Client: The target is a phytochrome chromophore attachment site domain-containing protein from Crocosphaera: MGRFAELIQQNNNSKKLMQFAIKELQQVLKVDRVAIYRFASDWSGKFIIESVAANWPKLVGTELSQVKDSAIQETQGGRYLRRESLQVNDIYQTQENDLPLSLLEQSQTKAYLLVPIFNGEKLWGLLGIFQNDRPRQW

The starting antibody Fv, numbered sequentially along each chain, is: VH: QVQLQQSGDDLVKPGASVKLSCKASGYTFTLHLMDWIKQRPGQGLEWIGRINPFNGGAYYNEIFKGKATLTVDISSSTAYIQLSSLSSEDSAVYFCAREDRKLNDLAYWGQGTSVTVSS VL: DIQMTQSPASLSASVGETVTITCRTSGDIENYLAWYQQKQGKSPQLLVYNANKLADGVPSRFSGSGSVTQYTLKISSLQPEDFGNYYCQHRSSHAYTFGGGTKVEIK

A model of the two together, with the target as the first chain:
């Protein structure tokens, strides 16, 4: 799980490569969505690339792609600055969600995993892995 | 309160098609999946498939591919199942059901529609 | 795909008895198992979710237990309204699977 995030740490000119990598990861993990989340300077974020199964709502290219008022923004990078991941097996059974519940519900997400992506020492974004059809133990 | 109101029972001839409806109320129709379940007389429950009203995407139990077609009409908050090439094996009660997202199991069921295929 | 074996297929019991119904799975289903009750001519009703949690309004004489590959529904002090059919159900990533059912009849 976390080792695949290291493969995606290259920048900009690798967008096509990132798209291939997350599609392959989605197929290997048999999950409903894999997405790349890019931090802005104010710790808000945007989903910029995704591979999602056809019957689920898209994030990229929709209003759902922009995320504000998240726990990550409130904590200015939170656990991910410490290179920690978050595993949420069920969005309604967790002690904490780092993404807004309204976003999770509108994207029809039931479980997710967030893994930090670093460019050198700088936290660049997150790799998001999402299960929609059921809760999942990661 | 969530309610699923299914269409009335049908008596149909072999080889025909039938379209059953499930009208939903009490919730935002496009945010929740809808499942269909078959039960033959005196038999257990058999999952047919599910449809996401958000975009009409459906998954089917493999044995129902070609037999069942799931659709939705968002404007009327109604889900449909069409059954084709009916035979006596299709005589059953058909339920629509919706999960409760917090429970992750089918908490809301329609009353069922009985389809009888007369030979 | 996870295979589910529900047993017994039927049982007879008197009012006031305690009965148990078992569901075995071919692999670990991580407690994502539900139990349903269906009375004659009625829709199924959810009794237990997540293996051991009661749905709202379900009497406390019903309980679910088990883990990994073996799960049990227990009905303590059977009441007249408890006779009917019971089904376990697992949700995989792409499908629901129901157990074969257990008919609980009055002795």

Consultant: None of these binders has been made or tested, so every structure and binding effect is a prediction.

Client: What affinity change is expected from light-chain Glu30 to Gly?

Consultant: A decrease. This CDR-L1 glutamate has no steady target contact, yet with glycine the complex cannot be modelled reliably. Contacts don't explain it, though glycine may make the loop too flexible.

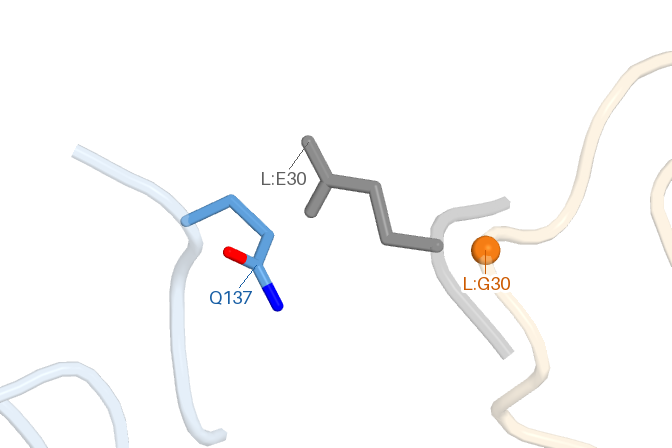
Light-chain Glu30 to Gly near target Gln137, with the old side chain gray, the new orange and the target blue. Each close-up shows one of several predicted models, with close polar atoms joined by dashes; a bond that most other predictions lack is treated as absent in the text.

Client: Does light-chain Tyr32 to Met make a weaker or stronger partner?

Consultant: Weaker, the prediction says. Tyrosine rests against target Pro135, while methionine lies against Arg134 instead. A flat ring may suit this loop better than a flexible chain.

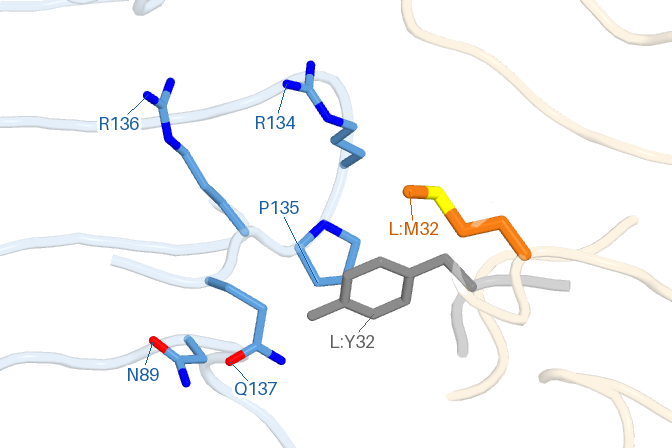
Light-chain Tyr32 to Met beside target Arg134 and Pro135.

Client: Would heavy-chain Leu33 to Gln be a step backward?

Consultant: No, a predicted step forward, and it joins the parent sequence. Both residues pack against target Trp56 from CDR-H1, so contacts leave the gain unexplained. Perhaps an amide better suits the polar surroundings.

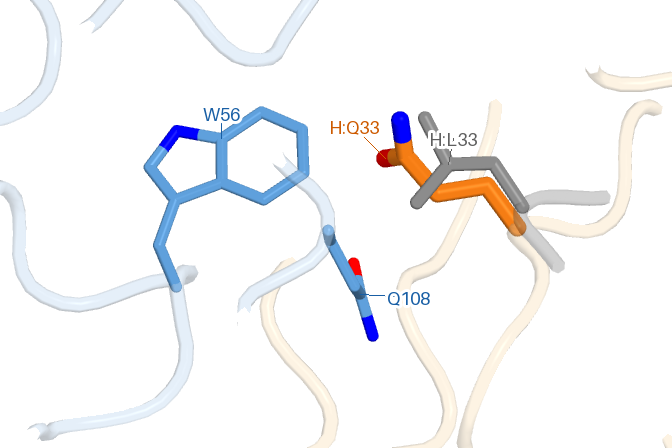
Heavy-chain Leu33 to Gln with target Trp56 and Gln108.

Client: Would you expect heavy-chain Gly57 to Tyr to loosen the hold?

Consultant: No, the modelled hold tightens, so the parent sequence takes this edit too. Glycine in CDR-H2 only grazes target Asn55, whereas tyrosine covers Ala54 and Asn55, probably filling unused space. Elsewhere, heavy-chain Arg101 gains contact with target Glu105, and heavy-chain Asn55 stops packing against target Asn55.

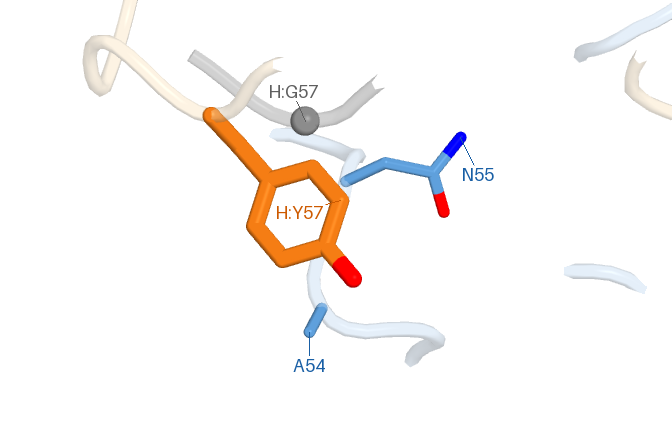
Heavy-chain Gly57 to Tyr beside target Ala54 and Asn55.

Client: What does light-chain Arg91 to Lys do to affinity?

Consultant: Nothing meaningful is predicted, so arginine stays. Both residues hydrogen-bond from CDR-L3 to the backbone of target Asp133, and both put a positive charge near the similarly charged target Lys110.

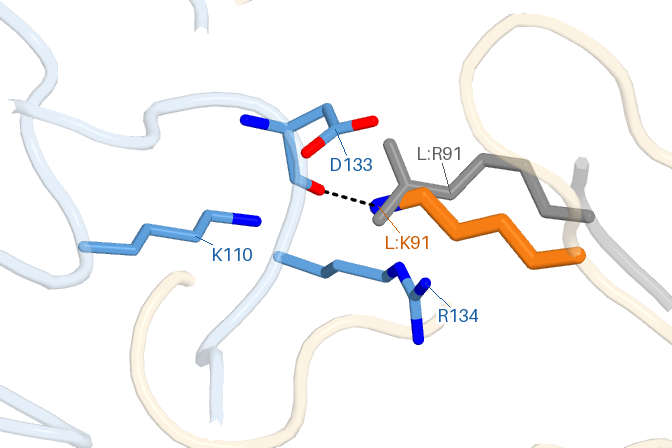
Light-chain Arg91 to Lys among target Lys110, Asp133 and Arg134.

Client: What change is expected from heavy-chain Phe54 to Asn with light-chain Tyr32 to Arg and Ser93 to Tyr?

Consultant: A drop in affinity. Asn54 still touches target Pro57, and Tyr93, where serine only brushes target Asp133, packs against Asp32 and Asp133 and hydrogen-bonds to Asp32. In the parent sequence, light-chain Tyr32 now lies against target Arg134 and hydrogen-bonds to Pro135's backbone. Arginine loses that bond and sets like charges together. Repulsion is plausible, but no edit is isolated.

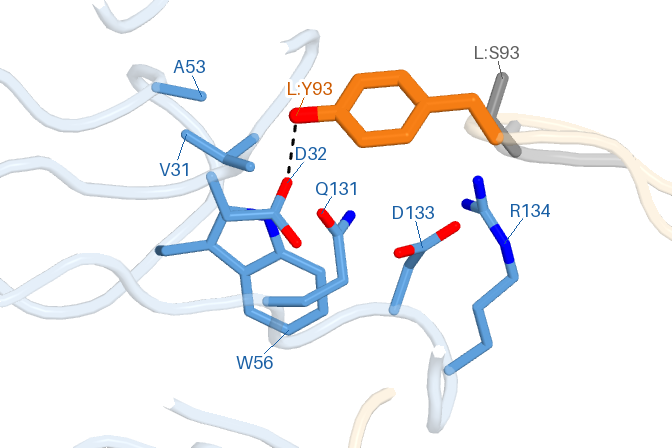
Light-chain Ser93 to Tyr near target Asp32 and Asp133.

Client: Is the heavy-chain Asn52 to Tyr design a weaker or stronger partner?

Consultant: Much weaker, by prediction. Asparagine hydrogen-bonds to both target Gln108 and the backbone of target Asn55. Tyrosine trades these for packing against Trp56, which heavy-chain Gln33 no longer touches. Nearby hydrogen bonds rearrange, suggesting the ring crowds a snug polar site.

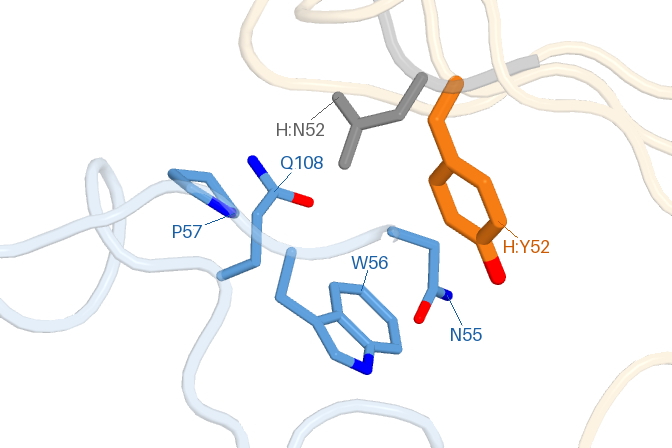
Heavy-chain Asn52 to Tyr among target Asn55, Trp56 and Gln108.

Client: Would heavy-chain Arg101 to Ile set the binder back?

Consultant: Yes, predicted binding worsens sharply. This CDR-H3 arginine hydrogen-bonds to target Tyr92 and packs against it and Glu105. Isoleucine keeps only the Tyr92 packing, apparently lacking the reach and charge to engage the glutamate.

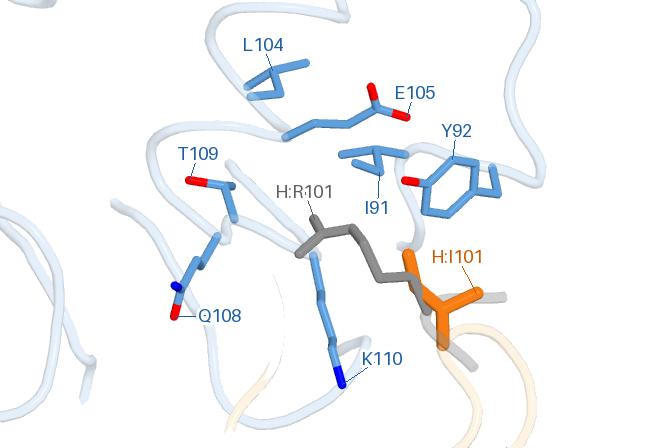
Heavy-chain Arg101 to Ile near target Tyr92 and Glu105.

Client: Should light-chain Arg91 to Asp loosen the hold?

Consultant: No, the computed hold is about the same, and the parent sequence stands. Aspartate removes the like-charge pairing with target Lys110 and forms a salt bridge with Arg134, but loses the bond to Asp133's backbone. These effects may cancel.

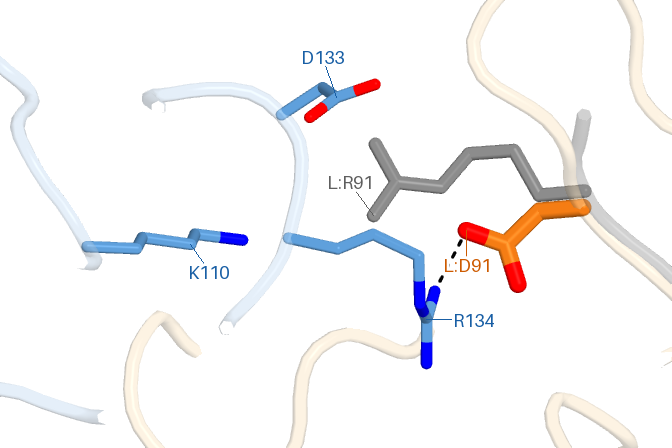
Light-chain Arg91 to Asp with target Lys110, Asp133 and Arg134.

Client: What does light-chain Tyr32 to Phe do to affinity?

Consultant: Predicted affinity holds steady, so tyrosine stays. Phenylalanine loses the hydrogen bond to target Pro135 but packs against it and Arg134, while heavy-chain Arg101 slips off target Glu105. Given methionine's result, the ring seems to matter more than the hydroxyl.

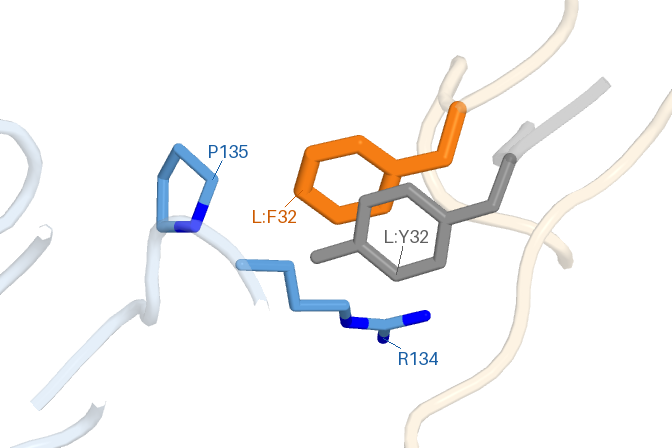
Light-chain Tyr32 to Phe beside target Arg134 and Pro135.

Client: What affinity change is expected from heavy-chain Arg101 to Lys?

Consultant: None to speak of, and arginine remains. Lysine loses the hydrogen bond to target Tyr92 but keeps the packing, forms a salt bridge with Glu105 and bonds through backbone to Lys110. Other contacts with Lys110 lapse, including heavy-chain Glu99's salt bridge. Compared with isoleucine, this suggests that length and positive charge are what count.

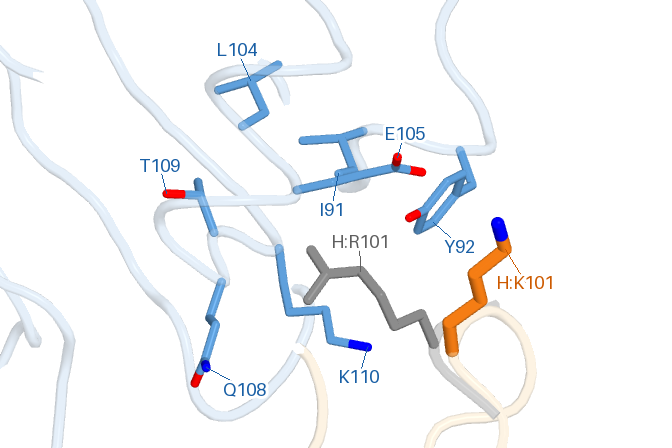
Heavy-chain Arg101 to Lys among target Tyr92, Glu105 and Lys110.

Client: Do heavy-chain Tyr57 to Leu, Arg101 to Tyr and Lys102 to Phe together make a weaker or stronger partner?

Consultant: Far weaker, the modelling indicates. The original residues cover target Ala54, Asn55, Tyr92 and Glu105, but the new design has no trustworthy placement, so its contacts are unknown. Losing the charge at 101 may contribute, though the edits cannot be separated.

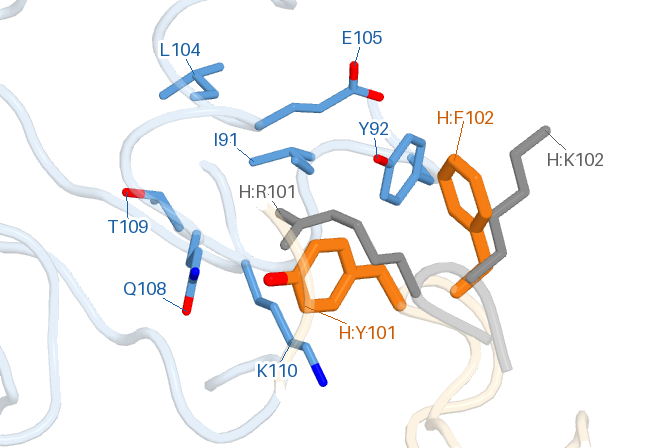
Heavy-chain Arg101 to Tyr and Lys102 to Phe, overlaid on the parent sequence's pose near target Tyr92 and Glu105.

Client: Would heavy-chain Asn52 to Ser and Phe54 to Leu, with light-chain Tyr32 to Leu, be a step backward?

Consultant: Yes, a large predicted one. Ser52 keeps the bond to target Asn55's backbone but loses Gln108. Leu54 still meets target Pro57, and Leu32 touches Arg134 without bonding to Pro135. New backbone hydrogen bonds from CDR-H1 apparently don't compensate. The changes at 52 and 32 echo earlier losses, but neither is isolated.

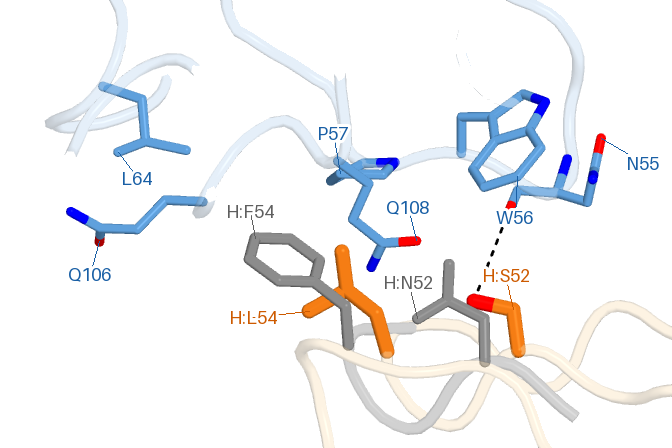
Heavy-chain Asn52 to Ser and Phe54 to Leu near target Asn55, Pro57 and Gln108.

Client: Would you expect heavy-chain Phe54 to Val and Leu103 to Ile, with light-chain His94 to Asn, to loosen the hold?

Consultant: No, it tightens in the model, and all three enter the parent sequence. Valine packs against target Pro57 as phenylalanine does, and positions 103 and 94 have no steady contact before or after. Around target Lys110, heavy-chain Glu99's salt bridge and Asn104's packing disappear, as does the like-charge pairing with light-chain Arg91. The contacts neither explain the gain nor single out an edit.

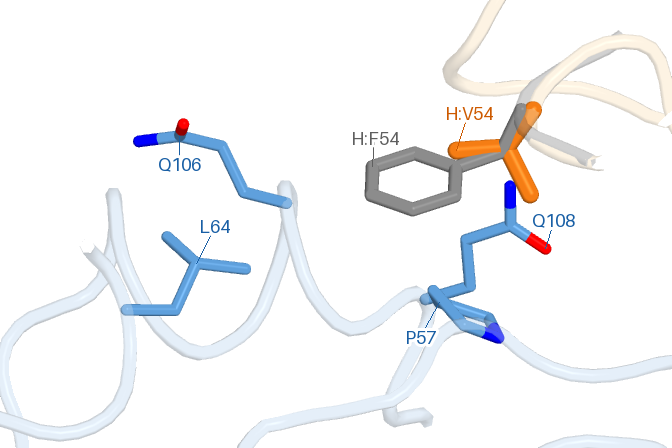
Heavy-chain Phe54 to Val beside target Pro57.

Client: What do heavy-chain Tyr57 to Asn and Asn104 to His, with light-chain Ser93 to Asn, do to affinity?

Consultant: They lower predicted affinity greatly. Asn57 swaps packing against target Ala54 for a bond to its backbone. His104 packs against target Lys110 and Pro135 but loses asparagine's hydrogen bond to Lys110. Asn93 adds a backbone bond to target Asp133, and heavy-chain Glu99's salt bridge returns. Those gains may not offset the lost ring and Lys110 bond, though the cause is uncertain.

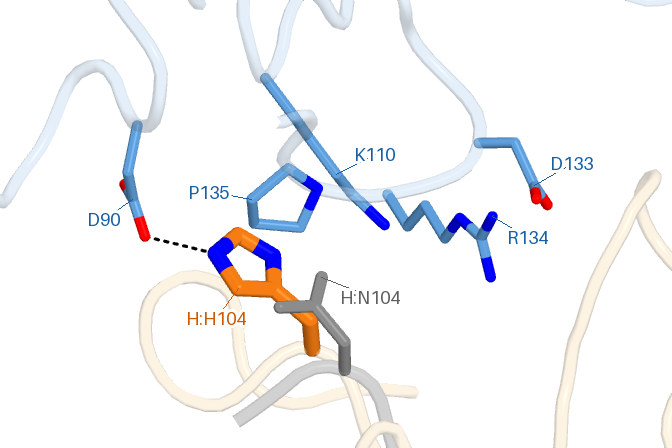
Heavy-chain Asn104 to His near target Lys110 and Pro135.

Client: What affinity change is expected from heavy-chain Thr30 to Ile?

Consultant: Essentially none, so threonine stays. Both residues make the same backbone hydrogen bond to target Gln108, which probably explains the tolerance.

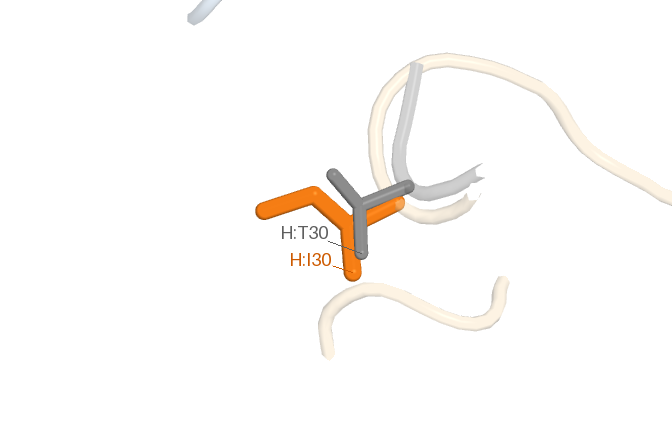
Heavy-chain Thr30 to Ile, with no target residue close enough to draw.

Client: Which design is best overall?

Consultant: The one carrying heavy-chain Leu33 to Gln, Phe54 to Val, Gly57 to Tyr and Leu103 to Ile, plus light-chain His94 to Asn. It is predicted to bind far better than the start, with a confidently modelled interface.

Its sequence is: VH: QVQLQQSGDDLVKPGASVKLSCKASGYTFTLHQMDWIKQRPGQGLEWIGRINPVNGYAYYNEIFKGKATLTVDISSSTAYIQLSSLSSEDSAVYFCAREDRKINDLAYWGQGTSVTVSS VL: DIQMTQSPASLSASVGETVTITCRTSGDIENYLAWYQQKQGKSPQLLVYNANKLADGVPSRFSGSGSVTQYTLKISSLQPEDFGNYYCQHRSSNAYTFGGGTKVEIK

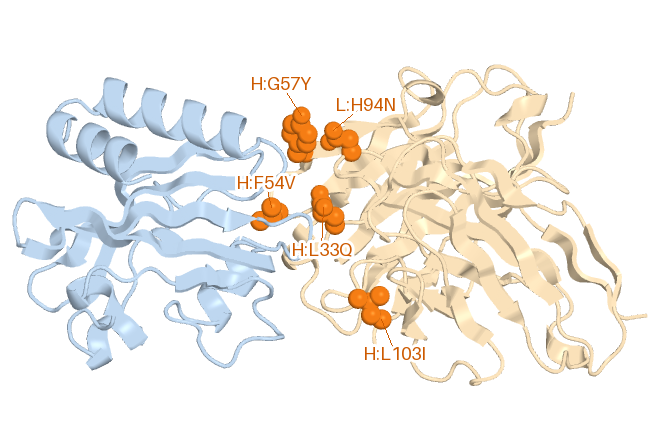
The final complex, target pale blue and binder pale orange, with side chains that differ from the start as orange spheres.

Client: What does this target want from a binder?

Consultant: Along the target's Ala54 to Pro57 loop, the predictions favor heavy-chain tyrosine at 57, glutamine at 33 against Trp56, and a compact asparagine at 52 linking the loop to Gln108. Valine suffices at 54 against Pro57. Target Tyr92 and Glu105 favor a long, positive side chain at heavy-chain 101, and the best design keeps heavy-chain Lys102 against Tyr92 and Asn104 bonded to Lys110. Target Arg134 and Pro135 favor an aromatic ring at light-chain 32, while light-chain 91 accepts either charge.

The predictions argue against a bulky ring at heavy-chain 52, a short hydrophobic residue at heavy-chain 101, losing the ring at light-chain 32, and glycine at light-chain 30, even though that position makes no steady contact.